The starting design is an antibody Fv modelled against an aspartate kinase from Candidatus Micrarchaeota, with its light chain over a helix and strand and its heavy chain over the neighboring loops. The structures and binding changes described here are a model's predictions, not observations.

Target sequence: MDLKLYKRPVSSLSITGERVRVTPEVIAKFSSALSAKMINIYCISMGEYSISFFVDDVDMAKARDALEEIVAKTASFGALSITRNLGIVTVTGMEFISKPGVIAKLAEVLASKNINIISISTSFDSAVFVLNWDDCKKAYDAIGRDFRL

Starting design: VH: DVQLQESGPSLVKPSQTLSLTCSVTGDSKSNGIWSWIRKFPGNRLEYMGYVLSDGNTFYNPSLKSRISITRDTSKNQYYLDLNSVTTEDTATYYCANWFLAYWGQGTLVTVSA VL: DIVLTQSPATLSVTPGNSVSLSCRASQSVYNKLHWYQQKSHESPRLLIKAATELMSGIPSRFSGSGSGTDFTLSINSVETEDFGMYFCQQSLRANPTFGGGTKLEIK

Modelled complex:
């Protein structure tokens, strides 16, 4: 398996409210606003009443302003929440395709080190973990040394 | 219409946990966001936090190590636990919906030895 | 946190006169600023949402104006039932902070 630690801290920007229904139109509207500011989105996390965008920490202020402009035009009382100093650890390998339970074992390794998982995103052959920045080196080392199938 | 009612003890000793219940009744079928707010002597309001219907929470950073907000959707009840209280936690406690359009009547909690 | 500063702290008025209450935010909250009334021994009551939108059942003598950082609640021809505390609150950012309040009292 291949293991990567993204070099820079990231921020999450979350919009929460009873009227914030996650639809393709909502995703497109917020994503387009961030794209117009040349801001890369590394992950989107969605709940029934919330949507979160993960961007470089250095882009947080621009991202905040772009998203706030959209929230200000919305009739609902949506609130923007910002969490800084996060990091991204990506695990890639064919094991994700060929073996069930790879994510569970990765999570067990992180739990054994008391590392809180902010978000997980998966694809066919990879998992992207969003963690507190200060935990990312420990997570990288723990997965590299202790993970066993 | 939606009605909210706070319940719990009116007197709590320092270092103990303050535990309150918000009961929600009425026509609303909202699985929305429910908040706790407190008013100190001297009329200062402080937003304490909220819980989403899916269990996700936000806590005021000044309280984050001491506060817990939880829910029981089957009873339509929402709970506030505030640990390690001091006399500075004496306040009237309110539950409200996220938009603060519906408030409970408030319950005065005194923290005293 | 976004700090909301309300002024004046106390406003004395003779019924029938008009008043304006100020709320200033430490940074732009766009229109995500709301006004509440709290009378003695009552719960807060939402008067104005989104700076200008009068809530159903609120008398038309109440109005809100402003955007960004400077907001005003106006009461035309104050009635005796209007005395009490008035708070602004922002909902642009979590922790949705309140202002310190303005006490409206009889002169």
């Amino acid at each position: 398996m291949d293991l990567k630690l993204y070099k820079r801290p990231v921020s999450s920007l979350s919009i929460t409210g009873e009227r914030v229904r996650v639809t393709p139109e909502v995703i497109a509207k917020f994503s387009s606003a961030l794209s117009a500011k040349m801001i890369n989105i590394y992950c989107i996390s969605m709940g029934e009443y919330s949507i979160s965008f993960f961007v470089d920490d250095v882009d947080m202020a621009k991202a905040r302003d772009a998203l706030e402009e959209i929230v200000a035009k919305t009739a609902s009382f949506g609130a923007l929440s910002i969490t800084r100093n996060l990091g991204i650890v990506t695990v890639t390998g064919m094991e994700f395709i060929s073996k069930p339970g790879v994510i569970a074992k990765l999570a067990e390794v992180l739990a054994s080190k008391n590392i809180n998982i902010i978000s997980i995103s998966t694809s066919f052959d990879s998992a992207v973990f969003v963690l507190n920045w200060d935990d990312c080196k420990k997570a990288y080392d723990a997965i590299g040394r202790d993970f066993r199938l | 219409d939606v009605q909210l009612q706070e319940s719990g003890p009116s007197l709590v000793k320092p270092s103990q946990t303050l535990s309150l219940t918000c009961s929600v009744t009425g026509d609303s079928k909202s699985n929305g966001i429910w908040s706790w707010i407190r008013k100190f002597p001297g009329n200062r309001l402080e937003y304490m936090g909220y819980v989403l219907s899916d269990g996700n929470t936000f806590y005021n950073p000044s309280l984050k190590s001491r506060i817990s907000i939880t829910r029981d959707t089957s009873k339509n009840q929402y709970y506030l636990d505030l640990n390690s209280v001091t006399t500075e936690d004496t306040a009237t406690y309110y539950c409200a919906n996220w938009f603060l359009a519906y408030w409970g009547q408030g319950t005065l909690v005194t923290v005293s030895a | 946190d976004i700090v909301l500063t309300q002024s004046p702290a106390t406003l004395s008025v003779t019924p029938g006169n008009s008043v304006s209450l100020s709320c200033r935010a430490s940074q732009s909250v766009y229109n995500k600023l709301h006004w509440y009334q709290q009378k003695s021994h009552e719960s807060p009551r939402l008067l104005i949402k989104a700076a200008t939108e009068l809530m159903s059942g609120i008398p038309s003598r109440f109005s809100g104006s402003g955007s960004g950082t400077d907001f005003t609640l106006s009461i035309n021809s104050v009635e005796t039932e209007d005395f009490g505390m008035y708070f602004c609150q922002q909902s642009l950012r979590a922790n949705p902070t309140f202002g310190g309040g303005t006490k409206l009292e009889i002169k």

Numbering is sequential along each chain, not by an antibody scheme. Light-chain Y30, K32 and R93 cover the target helix from R64 to A72, while light-chain L92 and A94 form backbone hydrogen bonds with the target's strand residue L80. Heavy-chain S30, I33 and L52 meet the target's T16, G17 and E18, and heavy-chain W98 and F99 lie against its F77.

The first candidate is light-chain Y30->L + R93->K, and predicted affinity is down. In CDR-L1, Y30 rests on the target's E68, E69 and A72. In CDR-L3, R93 forms a salt bridge with the target's E68 but sits near the like charge of its R64. Both replacements are smaller and may cover the helix less well, but the variant has no reliable pose, and the loss cannot be assigned to either mutation.

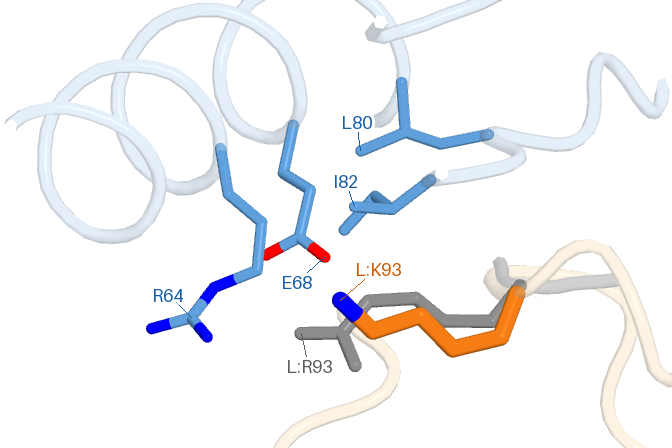
Light-chain R93->K overlaid on the earlier pose, with the old side chain gray, the new one orange, and target R64, E68, L80 and I82 blue. Throughout, dashed lines are the polar contacts of just the one model drawn; a bond that most other predictions lack is treated as absent in the text.

The light-chain R93->Y variant is predicted to gain affinity and becomes the running best. Tyrosine trades the salt bridge for a hydrogen bond to the target's E68 and lies against its R64, E68 and L80. Removing the repulsion with R64 while adding a broad ring probably explains the gain, which comes even though light-chain H34 loses touch with the target's F77.

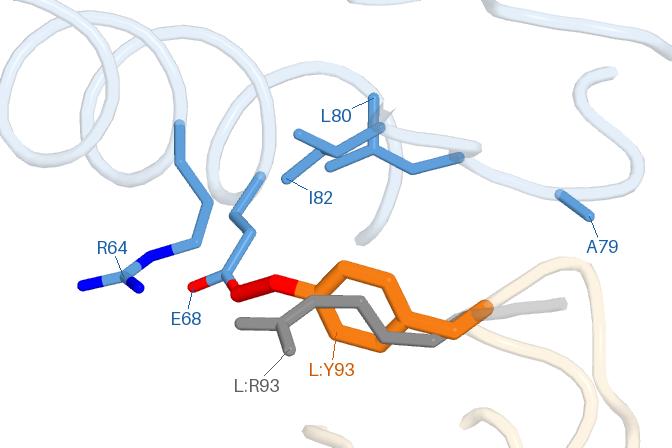
Light-chain R93->Y beside target R64, E68 and L80.

In silico, heavy-chain S53->Y + light-chain A94->W falls far below the running best in affinity. S53, in CDR-H2, only grazes the target's Y49, whereas A94 bonds to the backbone of its L80 and touches its S81. A bulky ring could crowd that close backbone pairing, but with both mutations present and no dependable pose, the cause stays open.

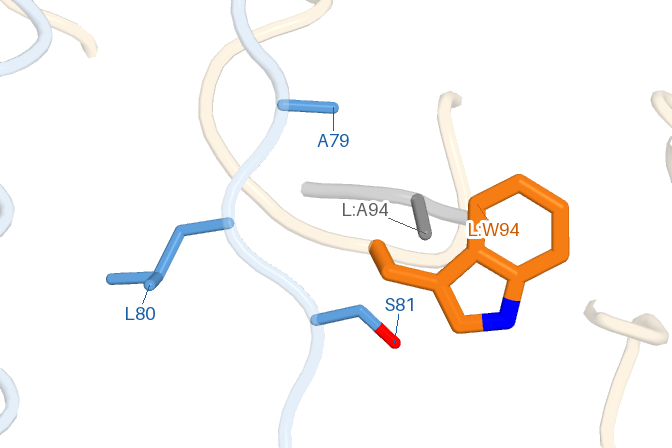
Light-chain A94->W beside target A79, L80 and S81.

For heavy-chain D54->N, the predicted binding verdict is neutral, and the mutation is not kept. This CDR-H2 aspartate only brushes the target's G47 and E48, and asparagine makes no lasting contact. Nearby, heavy-chain I33 and W98 gain contacts while L52 leaves the target's T16. Charge at this peripheral position seems to matter little.

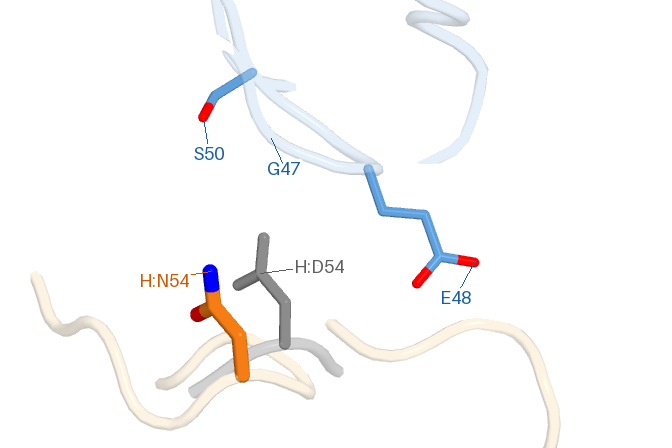
Heavy-chain D54->N near target G47, E48 and S50.

With light-chain Y93->E, predicted affinity is sharply down. The ring that spans the target's R64, E68 and L80 is gone, and the model cannot place the variant with confidence. Glutamate might pair with R64, but it also brings a negative charge toward E68 and offers little to the nonpolar L80.

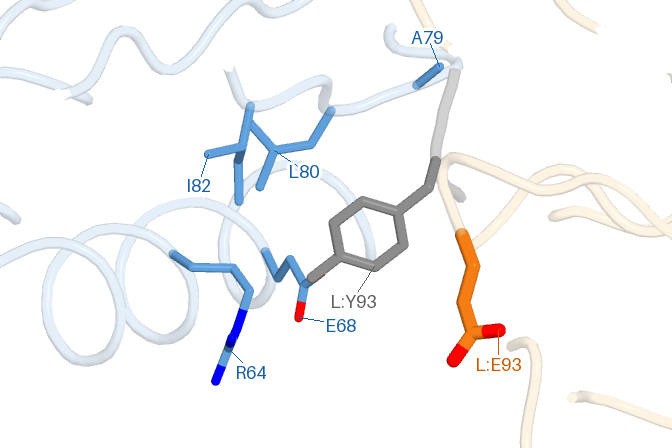
Light-chain Y93->E beside target R64, E68 and L80.

The heavy-chain F99->G variant is expected to gain affinity and is carried forward. In CDR-H3, F99 leans on the target's E18, while glycine holds no contact of its own. Its neighbor, heavy-chain W98, now reaches the target's T16 and G78. Removing the ring may give the loop room and flexibility to seat W98 more closely.

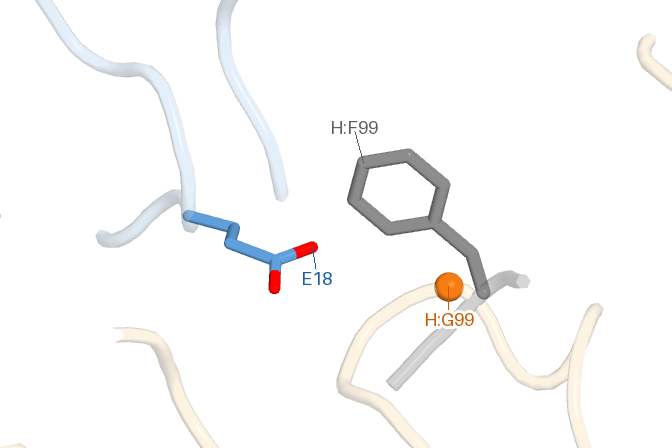
Heavy-chain F99->G near target E18.

The computed affinity of light-chain Y93->D drops far below that of the running best. Here tyrosine touches the target's R64, E68, L80 and I82 and hydrogen-bonds to E68, whereas the aspartate variant finds no convincing pose. As with glutamate, an acid beside E68 and the loss of the ring are plausible causes.

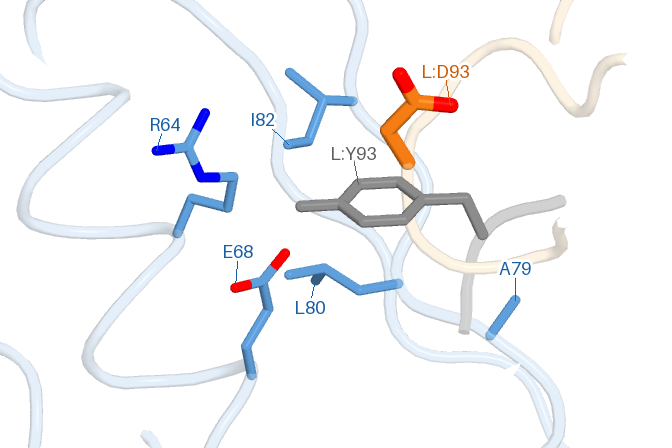
Light-chain Y93->D among target R64, E68, L80 and I82.

For heavy-chain L52->Q, the predicted verdict is favorable, making it the running best. By now this CDR-H2 position rests on the target's Y49, and it does so with either side chain. Light-chain Y30 also loses a hydrogen bond to the target's E68, so the contacts do not explain the gain. A polar amide may simply suit this spot better than leucine.

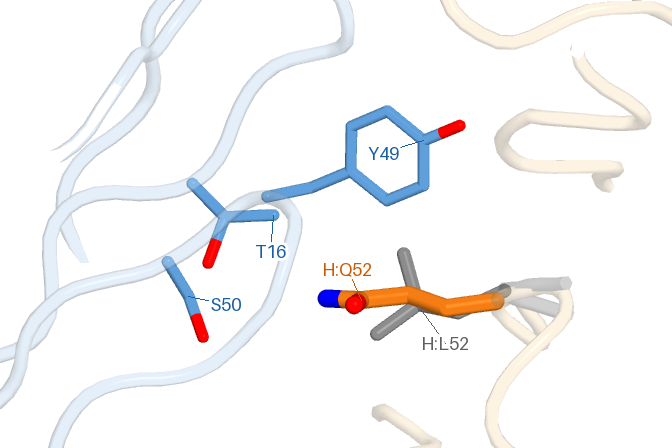
Heavy-chain L52->Q beside target T16, Y49 and S50.

Light-chain Y93->H sends predicted affinity steeply down. Histidine preserves the hydrogen bond to the target's E68 but gives up the packing against its R64, E68 and L80, and heavy-chain Q52 comes away from the target's Y49. The hydrogen bond alone is evidently not enough, which suggests that the larger ring matters.

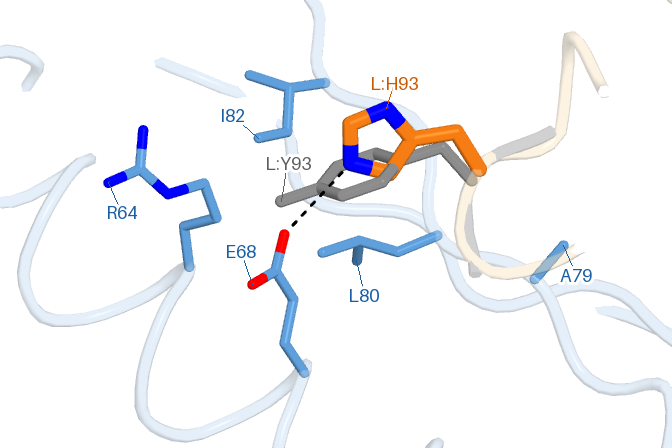
Light-chain Y93->H beside target R64, E68 and L80.

The light-chain Y30->L variant, this time with no partner mutation, is predicted to lose affinity. Leucine keeps the target's E68 and A72 but no longer reaches its E69. Light-chain L92 and Y93 also stop packing against E68, and light-chain K32 loses its hydrogen bond to the backbone of the target's G78. The smaller side chain appears to loosen the surrounding fit.

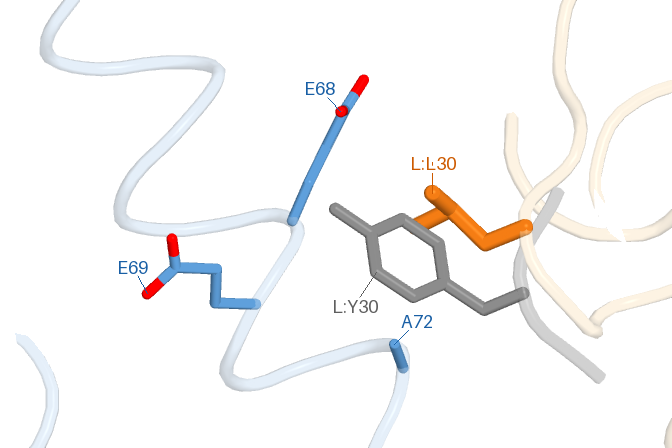
Light-chain Y30->L against target E68, E69 and A72.

In silico, light-chain Y30->F is on par with the running best in affinity, so tyrosine stays. Phenylalanine covers the target's E68, E69 and A72 just as tyrosine does, although light-chain K32 loses its contacts with the target's A72 and G78. Taken with the leucine result, this suggests that the ring counts and the hydroxyl is dispensable.

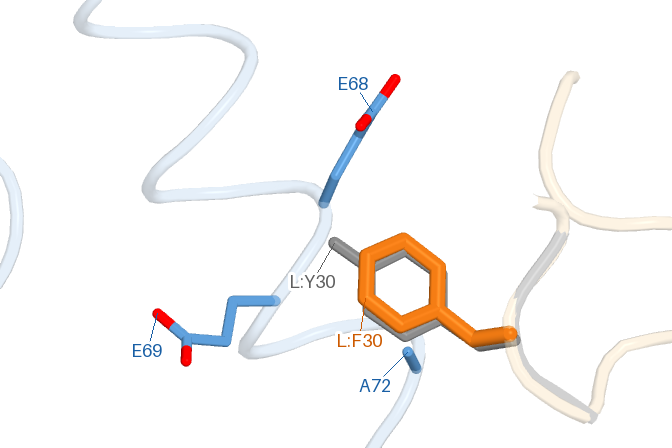
Light-chain Y30->F against target E68, E69 and A72.

For heavy-chain I33->D, the predicted verdict is strongly unfavorable. This CDR-H1 isoleucine nestles against the target's G17, E18 and Y49, and its backbone hydrogen-bonds to E18. Aspartate retains only the packing with E18, probably an uncomfortable neighbor for another acid. Among other shifts, heavy-chain Q52 leaves the target's Y49 and light-chain K32 loses its bond to the target's G78.

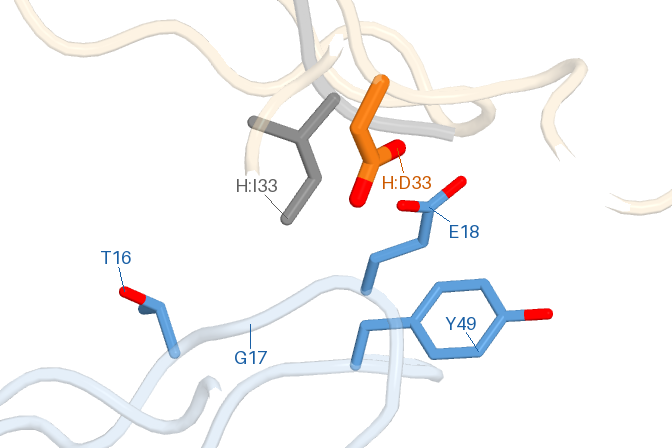
Heavy-chain I33->D beside target G17, E18 and Y49.

With heavy-chain S30->T, predicted affinity is flat, and serine is retained. The starting hydrogen bond from this CDR-H1 serine to the target's E18 is absent in the running best, and threonine only skims E18. An extra methyl group at the rim seems to make little difference.

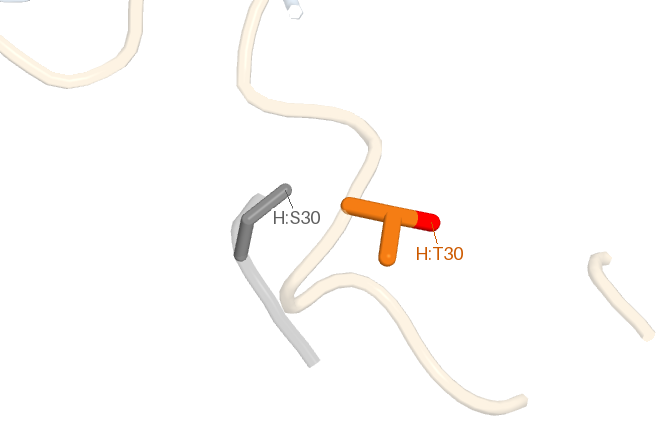
Heavy-chain S30->T with the old binder overlaid on the new pose and no target residue near enough to be drawn.

The light-chain L92->Y variant is predicted to lose a great deal of affinity. Leucine sits against the target's E68 while its backbone pairs with that of the target's L80. The tyrosine variant yields no trustworthy pose. Its ring may be too large to fit beside the helix without disturbing that pairing.

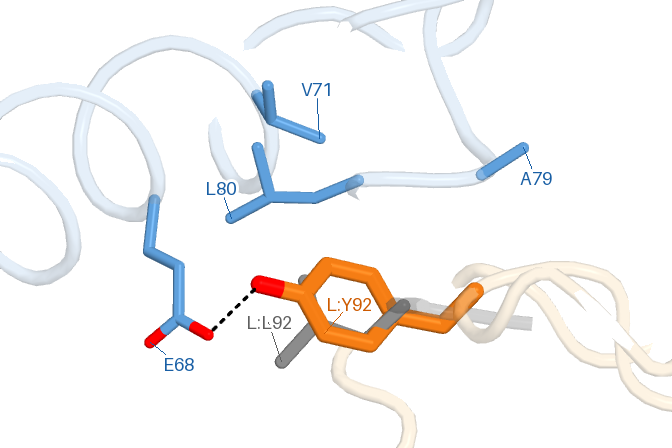
Light-chain L92->Y among target E68, V71, A79 and L80.

The computed affinity of heavy-chain W98->F + light-chain N31->S improves on the running best, and both mutations are kept. Phenylalanine holds on to the target's T16, G17 and E18, but gives up tryptophan's packing with F77 and A79 and its hydrogen bond to the F77 backbone. In CDR-L1, N31 only glances off the target's A72, and serine makes no persistent contact. These losses do not account for the gain, and neither mutation can be credited alone.

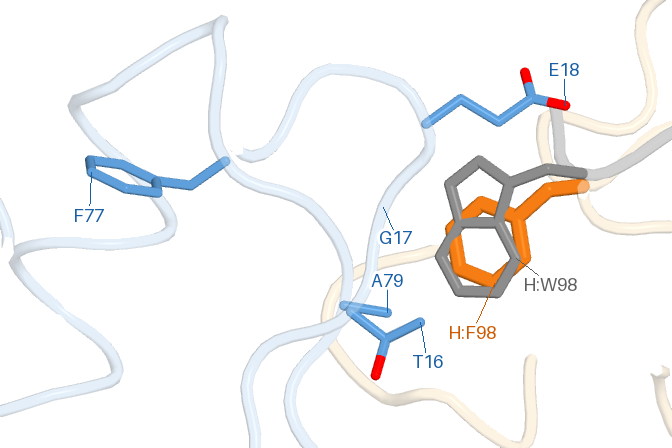
Heavy-chain W98->F beside target T16, G17, E18, F77 and A79.

The best design overall carries heavy-chain L52->Q + W98->F + F99->G and light-chain N31->S + R93->Y. Its predicted binding is far better than that of the start, with moderate confidence in the modelled interface.

Final design: VH: DVQLQESGPSLVKPSQTLSLTCSVTGDSKSNGIWSWIRKFPGNRLEYMGYVQSDGNTFYNPSLKSRISITRDTSKNQYYLDLNSVTTEDTATYYCANFGLAYWGQGTLVTVSA VL: DIVLTQSPATLSVTPGNSVSLSCRASQSVYSKLHWYQQKSHESPRLLIKAATELMSGIPSRFSGSGSGTDFTLSINSVETEDFGMYFCQQSLYANPTFGGGTKLEIK

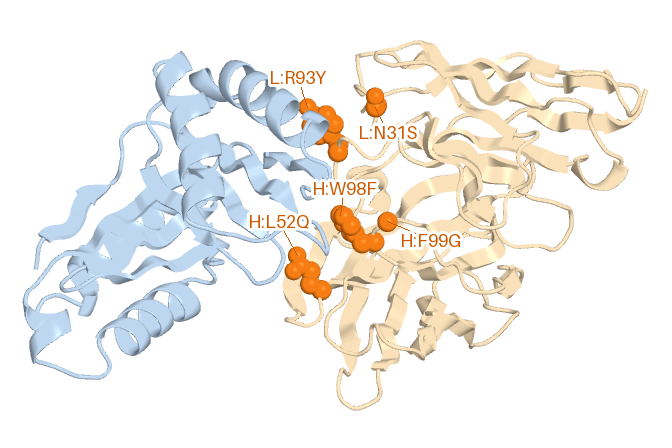
The final complex, with the target pale blue, the binder pale orange, and side chains that differ from the start as orange spheres.

Against this target, the predictions favor aromatic rings on the helix: tyrosine at light-chain 93, bridging the target's R64, E68 and L80, and tyrosine or phenylalanine at light-chain 30, over its E68, E69 and A72. Light-chain L92 and A94 maintain the backbone pairing with the target's L80, and light-chain K32 bonds to the backbone of its F77 and G78. Around the target's T16 to E18 and Y49, the favored heavy chain has a nonpolar side chain at 33, glutamine at 52, an aromatic at 98 and glycine at 99. Heavy-chain 30 and 54 tolerate conservative changes.

The predictions disfavor acids at light-chain 93 or heavy-chain 33, which face the target's E68 and E18 respectively. They also argue against histidine at light-chain 93, leucine at light-chain 30, and a bulky ring at light-chain 92 or, less certainly, 94.